# A minibinder for a DUF3892 domain-containing protein

The target is a bacterial DUF3892 domain-containing protein.

Target sequence: MAVRIICINKSEGYHENPHEAVSYYGWENEMTKERGRTDRVTMVKFMKEGGSAYVTDRFEKKVYCQVKKSSRGTEFLQTTSDGRLTNNLLELLECR

Starting binder sequence: QADEFRAILREAVRAFRRMRRGRRSSEDEAFRVFRRASRALDRQENRIRDRRERRRYERIYRRAKSELQTAFLAAMDALDQRD

Here is the predicted structure of the unmutated complex.
Amino acid sequence: MAVRIICINKSEGYHENPHEAVSYYGWENEMTKERGRTDRVTMVKFMKEGGSAYVTDRFEKKVYCQVKKSSRGTEFLQTTSDGRLTNNLLELLECR
Amino acid sequence: QADEFRAILREAVRAFRRMRRGRRSSEDEAFRVFRRASRALDRQENRIRDRRERRRYERIYRRAKSELQTAFLAAMDALDQRD
């Protein structure tokens, strides 16, 4: 079981790579329904240290994330499905 | 076998709770606890050689990893908010 990402927060301004706009990832513990929010830098380090994260698509399927790096060197999370990168994180609602 | 997974998780959770209460704890310390506990869970799961037994404990192992990950992230949030 991994951390489920349920919402994001985006920073203001122009971003050529829309994944760089994500400042926070909101997550939920599946068992307790406890929620938290973690900044992008900390979330990337969490993934590198063996953490796992996913989003649920509209069919209740888990779509797992991996760490990606933009041409500018900014690291972020992006979903993958069947070996292909997908944009499921960018479709999430803003965390309240 | 179930007791080993739960013991590893409990030790890590106790450490995170101390960090949330203490003034000297750092993000680096939280990452060290997370890394150690995650590796210990993986080693314990890999020690199960029998396929039927491995499937039996798969849910317990995955739950322990999930709880470890959320406990760690909650601890990181608490450390960050001290500033």

Every structure and binding outcome below is a computational estimate drawn from predicted interfaces; none has been measured in the laboratory.

## 1. Arg62Glu

The first candidate carries Arg62Glu, on the binder's third helix, and its predicted affinity rises above that of the starting design. It becomes the baseline. Arg62 lies against the target's Met1, and the two residues also share a backbone-to-backbone hydrogen bond. In the new model Glu62 makes only slight contact with Met1, so the contacts alone do not explain the gain. A plausible inference is charge: Met1 begins the target chain, and a free, positively charged amino terminus would sit more comfortably near an acid than near an arginine.

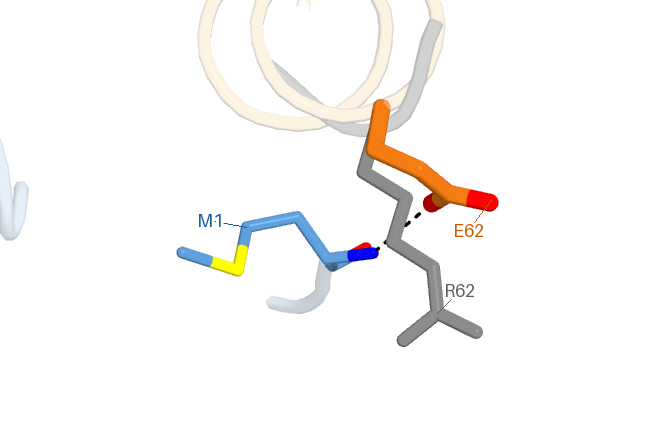
Close-up of Arg62Glu, with the old side chain in gray, the new one in orange and the target's Met1 in blue. Dashes in these pictures mark polar contacts in a single prediction; the discussion ignores those that don't recur across predictions.

## 2. Arg63Met

Arg63Met, one position along the same helix, scores level with the baseline in the predictions, so Arg63 stays. Arg63 rests against the target's Met31, and Met63 does the same. The exchange trades a long, charged side chain for a long, greasy one without changing the neighbor it touches. The likely reading is that the positive charge does little here, since Met31 offers no charge to pair with it.

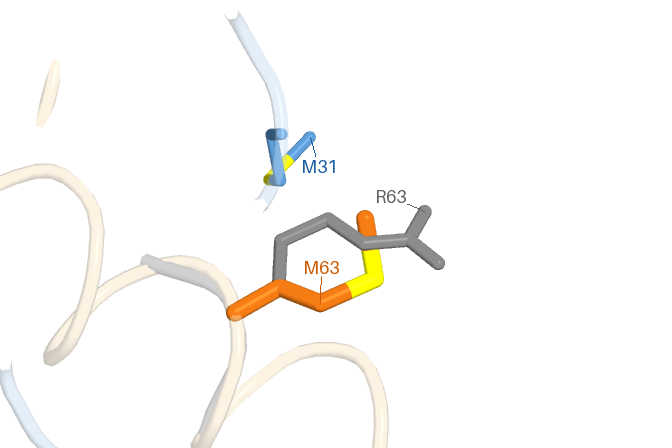
Close-up of Arg63Met beside the target's Met31.

## 3. Glu67Asp

Glu67Asp ranks worse than the baseline in the predictions and is not kept. In the baseline, Glu67 on helix 3 lies along the target's Met31. Asp67 keeps the negative charge but has only faint contact with Met31 and Asn29. Elsewhere, binder Gln69 gains a hydrogen bond to the backbone of target Met1, and binder Thr70 gains one to target Asn29, while a salt bridge between binder Arg20 and target Glu34 disappears. Because charge is unchanged at position 67, the shorter side chain is the probable culprit: it gives up contact with the strand.

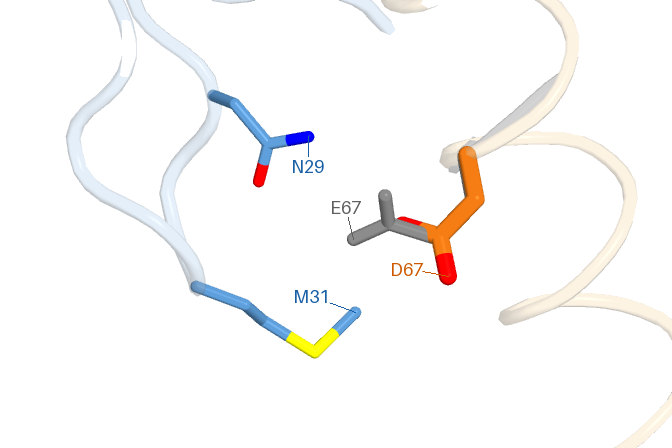
Close-up of Glu67Asp near the target's Asn29 and Met31.

## 4. Ser66Leu

With Ser66Leu, the candidate scores above the baseline in the predictions, and leucine is carried forward. Ser66 on helix 3 touches only the target's Met1. Leu66 reaches across Met1, Val3, Asn29 and Met31, a largely hydrophobic patch. Around it, binder Glu62 now rests on Met1, Gln69 hydrogen-bonds to the backbone of Met1, and Thr70 hydrogen-bonds to Asn29. The Arg20 salt bridge with target Glu34 and the contact of Glu67 with Met31 are lost. The simplest inference is that a larger, nonpolar side chain suits this greasy surface better than a small, polar one.

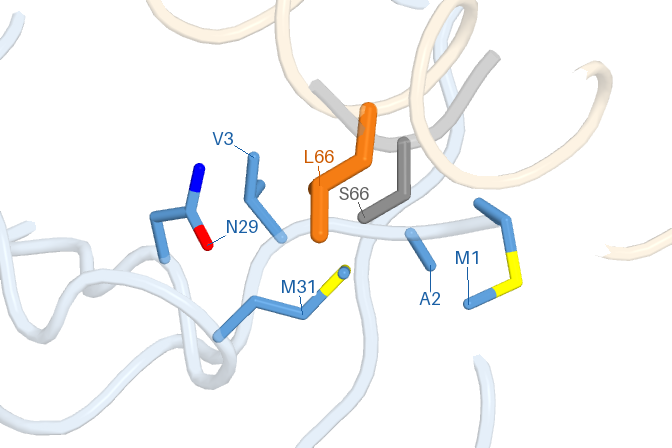
Close-up of Ser66Leu against the target's Met1, Ala2, Val3, Asn29 and Met31.

## 5. Asp77Thr

Asp77Thr, further along helix 3, is predicted to be harmless but no improvement, so Asp77 remains in the baseline. Asp77 touches the target's Thr38 and hydrogen-bonds to it. Thr77 instead uses its side chain to hydrogen-bond to the backbone of target Arg37. Binder Thr70 also picks up contact with target Glu34, while Leu73 loses contact with target Met43. One polar interaction appears to replace another, which would fit the even result.

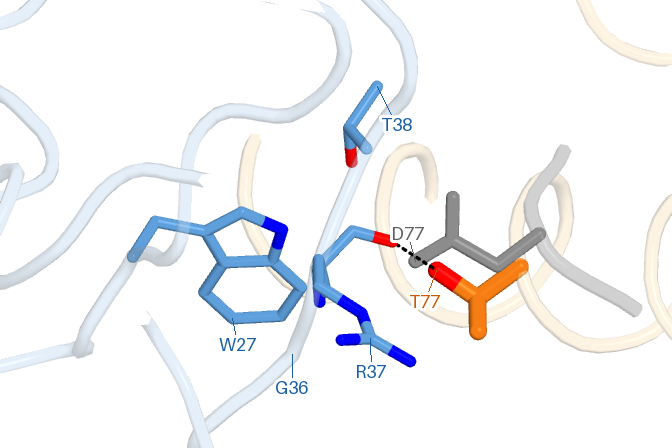
Close-up of Asp77Thr near the target's Trp27, Gly36, Arg37 and Thr38.

## 6. Leu73Met

Predicted affinity falls sharply with Leu73Met, and the baseline keeps its leucine. Leu73 sits in the middle of the helix 3 contact surface, against the target's Val3, Trp27, Met43 and Phe46. Met73 touches all four and adds Thr38, so its own contacts do not account for the size of the drop. The neighbors do shift: Leu66 loses Val3 and Asn29, and Thr70 loses Trp27, though Ala74 gains Trp27. Perhaps the longer, more flexible methionine fits this crowded spot less neatly than leucine, disturbing the side chains around it.

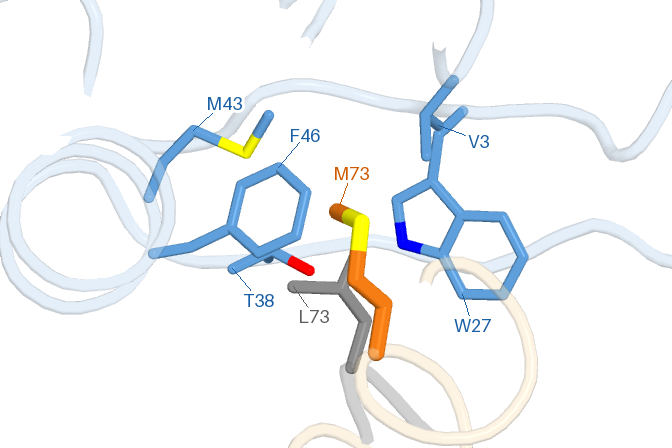
Close-up of Leu73Met among the target's Val3, Trp27, Thr38, Met43 and Phe46.

## 7. Glu62Gln + Leu66Asn + Glu67Val

This candidate combines Glu62Gln + Leu66Asn + Glu67Val on helix 3 and ranks far worse than the baseline in the predictions. None of the three is kept. Gln62 still touches target Met1 and its side chain hydrogen-bonds to the Met1 backbone. Asn66 holds on to Met1 alone, where Leu66 also covered Val3, Asn29 and Met31. Val67 loses the hydrogen bond Glu67 made to Asn29 and meets Met31 only lightly. Thr70 and Asp77 each lose a hydrogen bond to the target as well. The loss of nonpolar cover at position 66 probably contributes, but the substitutions came together and their shares cannot be separated.

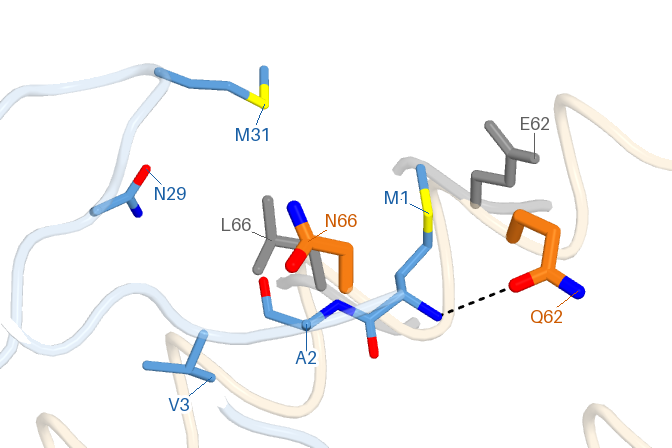
Close-up of Leu66Asn and Glu62Gln near the target's Met1, Ala2, Val3, Asn29 and Met31.

## 8. Arg63Ala

Arg63Ala leaves the predicted ranking essentially unchanged, and the baseline stays as it was. Even the small Ala63 remains in contact with the target's Met31, as Arg63 was. The hydrogen bond between binder Glu67 and target Asn29 is absent from this model, with no visible penalty overall. Arginine, methionine and alanine all score about alike here, which suggests that neither charge nor length matters much at position 63.

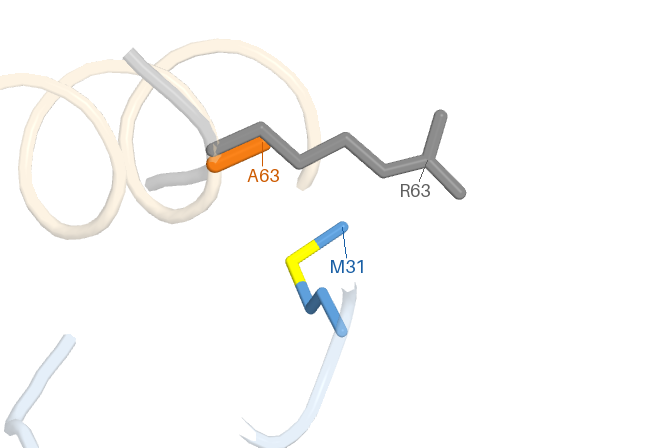
Close-up of Arg63Ala beside the target's Met31.

## 9. Asp77Glu

Asp77Glu scores better than the baseline in the predictions, and Glu77 is carried forward. Asp77 hydrogen-bonds to the target's Thr38; the side chain of Glu77 instead reaches the backbone of Arg37 and lies against Gly36. As with threonine at this position, Thr70 gains contact with target Glu34 and Leu73 loses Met43. Since Thr77 made the same hydrogen bond without any predicted gain, that bond cannot be the whole story. Glutamate may do better because it joins extra reach to a negative charge, close to a strand that carries Arg35 and Arg37.

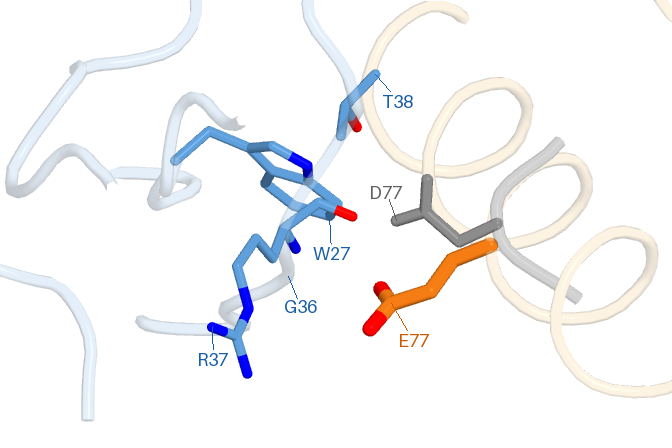
Close-up of Asp77Glu near the target's Trp27, Gly36, Arg37 and Thr38.

## 10. Glu62Leu + Glu67Gln + Glu77Thr

The triple candidate Glu62Leu + Glu67Gln + Glu77Thr falls below the baseline in predicted affinity, so all three glutamates stay. Leu62 has only marginal contact with target Met1, whereas Glu62 rested on it and hydrogen-bonded to its backbone. Gln67 preserves the hydrogen bond to Asn29. Thr77 keeps the one to the Arg37 backbone but no longer touches Gly36. Nearby, Gln69 loses its hydrogen bonds to the backbones of Met1 and Ser52, and Leu73 loses Val3. Removing three negative charges from a surface that faces basic groups may be part of the cause, though no single substitution can be blamed.

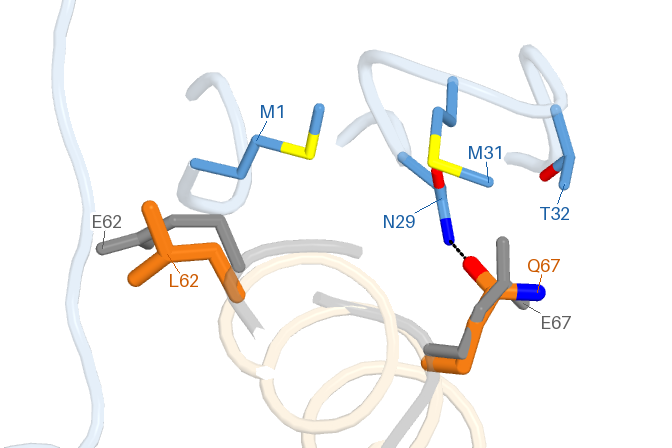
Close-up of Glu67Gln and Glu62Leu near the target's Met1, Asn29, Met31 and Thr32.

## 11. Arg54Lys

Arg54Lys makes no real difference to the predicted score, and Arg54 is retained. This residue lies on helix 3 but has no lasting contact with the target, either as arginine or as lysine. The positive charge is also preserved, so a neutral result is what one would expect from a like-for-like exchange away from the interface.

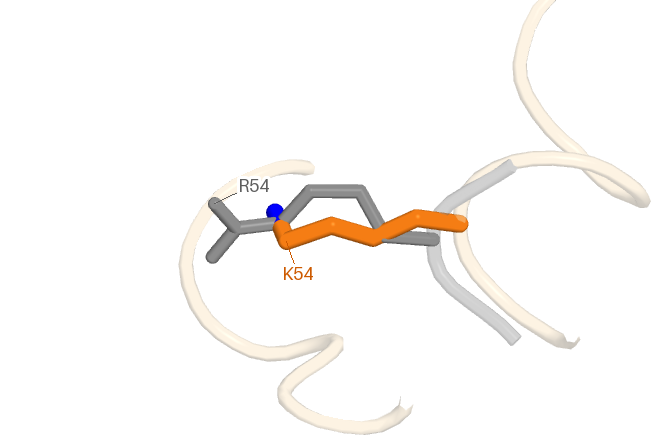
Close-up of Arg54Lys, with no target residue close enough to be drawn.

## 12. Ala74Leu + Leu79Ile + Asp83Gln

Ala74Leu + Leu79Ile + Asp83Gln together rank better than the baseline in the predictions, and all three are carried forward. Only position 74 meets the target. Ala74 just grazes Trp27 and Glu34, while Leu74 settles against Trp27. Residues 79, on helix 3, and 83, in the loop after it, have no steady target contact before or after. Two interactions vanish from the model: the salt bridge between binder Asp28 and target Lys45, and the hydrogen bond from Glu77 to the Arg37 backbone. Greater nonpolar contact with the tryptophan is the likeliest source of the gain, but the trio was never split, so this remains unproven.

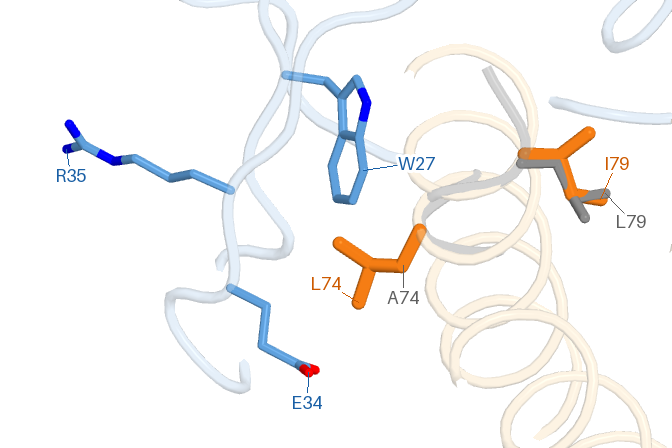
Close-up of Ala74Leu and Leu79Ile near the target's Trp27, Glu34 and Arg35.

## 13. Leu66Phe + Phe72Trp + Leu73Ile

Leu66Phe + Phe72Trp + Leu73Ile is predicted to be strongly harmful, and the baseline is unchanged. The prediction does not settle on a trustworthy placement for this candidate, so its new contacts cannot be read. What is at stake is clear from the baseline: Leu66 covers Met1, Ala2, Val3, Asn29 and Met31; Phe72 rests on Phe46; and Leu73 touches Val3, Trp27, Thr38 and Phe46. All three replacements are hydrophobic, so the trouble may lie in size and shape rather than polarity. Which one matters most is unknown.

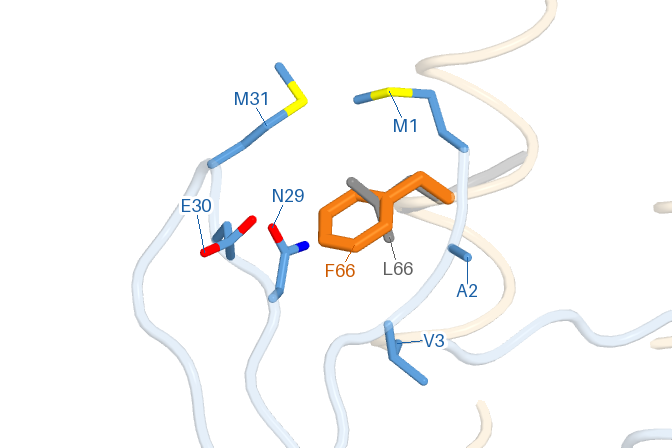
Close-up of Leu66Phe, with the variant laid onto the earlier design's pose, near the target's Met1, Ala2, Val3, Asn29, Glu30 and Met31.

## 14. Glu27Lys

For Glu27Lys the predicted ranking is about even with the baseline, and Glu27 stays. This position, on helix 2, skims the target's Thr42 at most. Lys27 touches Thr42 just as lightly and comes near Asp39. In the same model, binder Arg35 ends up close to target Lys45, a pairing of like charges. Reversing the charge probably matters little because the side chain is so weakly engaged.

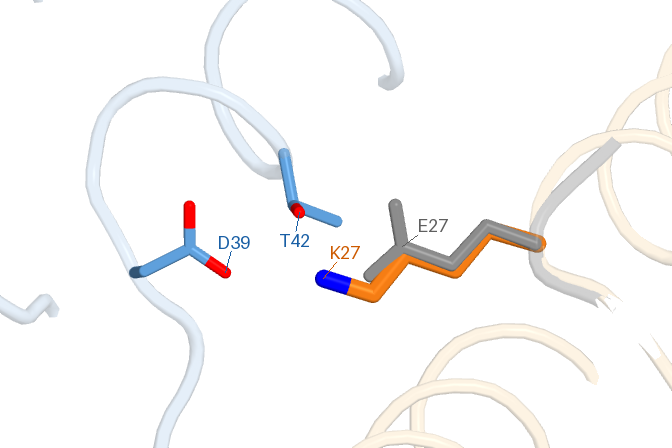
Close-up of Glu27Lys near the target's Asp39 and Thr42.

## 15. Phe31Ala

Phe31Ala scores far below the baseline in the predictions, so phenylalanine is kept. Phe31, on helix 2, lies over the target's Lys45 and Glu49. Ala31 retains only Glu49. Phe34 also loses its contact with target Phe46, and Thr70 loses Asn29; new contacts from Phe72 to Glu49 and from Met76 to Phe46 do not make up the difference. As a single substitution, this points directly at position 31: removing the large aromatic ring likely strips away contact surface that alanine cannot replace.

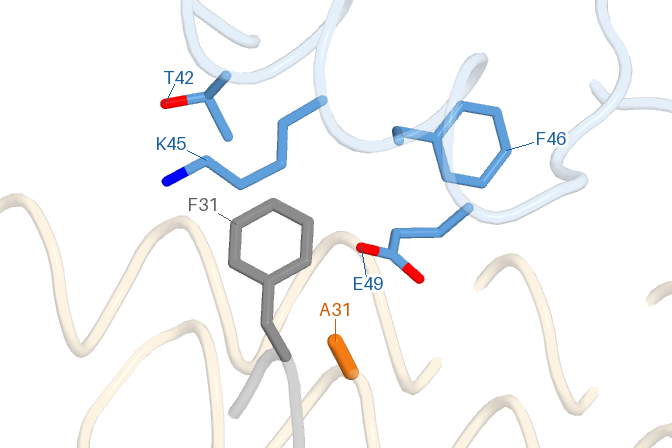
Close-up of Phe31Ala near the target's Thr42, Lys45, Phe46 and Glu49.

## 16. Phe31Tyr + Arg35Trp + Leu66Ser

Phe31Tyr + Arg35Trp + Leu66Ser sends predicted affinity far down, and none of the three is adopted. The modelled complex is too uncertain for its contacts to be interpreted. In the baseline, Phe31 covers Lys45 and Glu49, Arg35 forms a salt bridge with Glu49, and Leu66 spans the patch from Met1 to Met31. Tryptophan cannot supply the positive charge of Arg35, and serine gives up most of leucine's nonpolar bulk. Either could plausibly hurt, but the combination does not show how much each contributes.

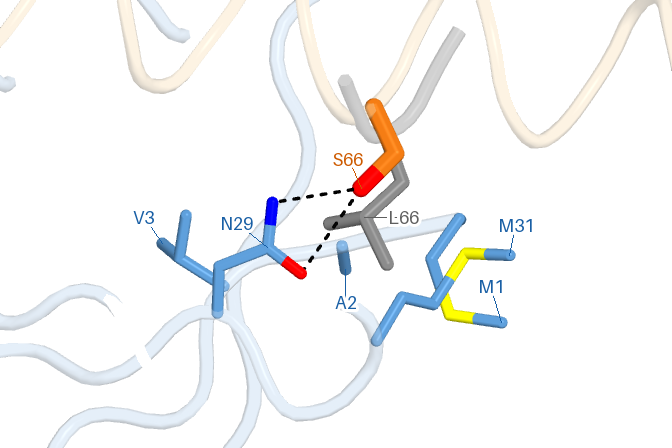
Close-up of Leu66Ser near the target's Met1, Ala2, Val3, Asn29 and Met31.

## The best design

The best design is the baseline set by Ala74Leu + Leu79Ile + Asp83Gln, which also carries Arg62Glu, Ser66Leu and Asp77Glu. Its predicted affinity is far above that of the starting design.

Final binder sequence: QADEFRAILREAVRAFRRMRRGRRSSEDEAFRVFRRASRALDRQENRIRDRRERRRYERIYERAKLELQTAFLLAMEAIDQRQ

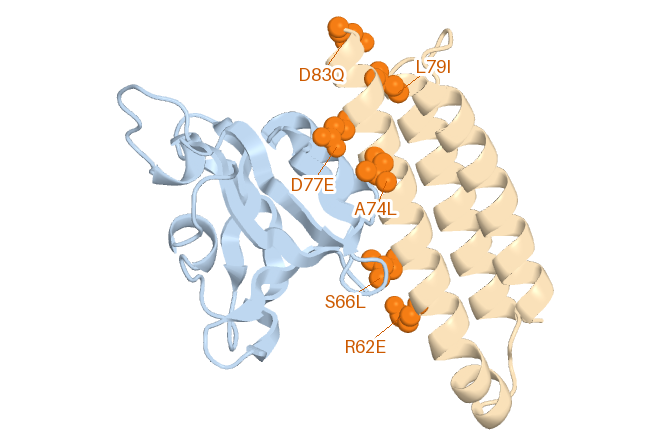
The whole final complex, with the target in pale blue, the binder in pale orange and the side chains that differ from the start shown as orange spheres.

## What this target wants from a binder

The predictions favor a hydrophobic core on helix 3. Position 66 calls for a mid-sized nonpolar side chain: leucine beats serine when tested alone, and the candidates carrying asparagine, phenylalanine or serine there all fell, though always with other changes. Position 73 favors leucine; methionine alone is predicted to be very costly, and isoleucine appeared only in a failed combination. Leucine at 74 looks useful against target Trp27, with the doubt that it arrived alongside two other substitutions. Phe72, resting on target Phe46, is best left alone until a single substitution tests it.

On helix 2, position 31 needs a large aromatic ring. Phenylalanine is supported; tyrosine has not been tested by itself. Arg35 offers a sensible charge match to target Glu49, but its importance has not been isolated.

Acidic side chains suit the edges of the helix 3 surface. Glutamate is favored at 62, near the target's amino terminus, and at 77, near Arg37, where both aspartate and threonine score lower. At 67, glutamate outranks the shorter aspartate.

Positions 63, 27 and 54 tolerate the changes tried, so they are freer places to adjust other properties. The things to avoid are small or polar replacements in the hydrophobic core, and reshaping several core residues at once, which the predictions punish without revealing which change is at fault.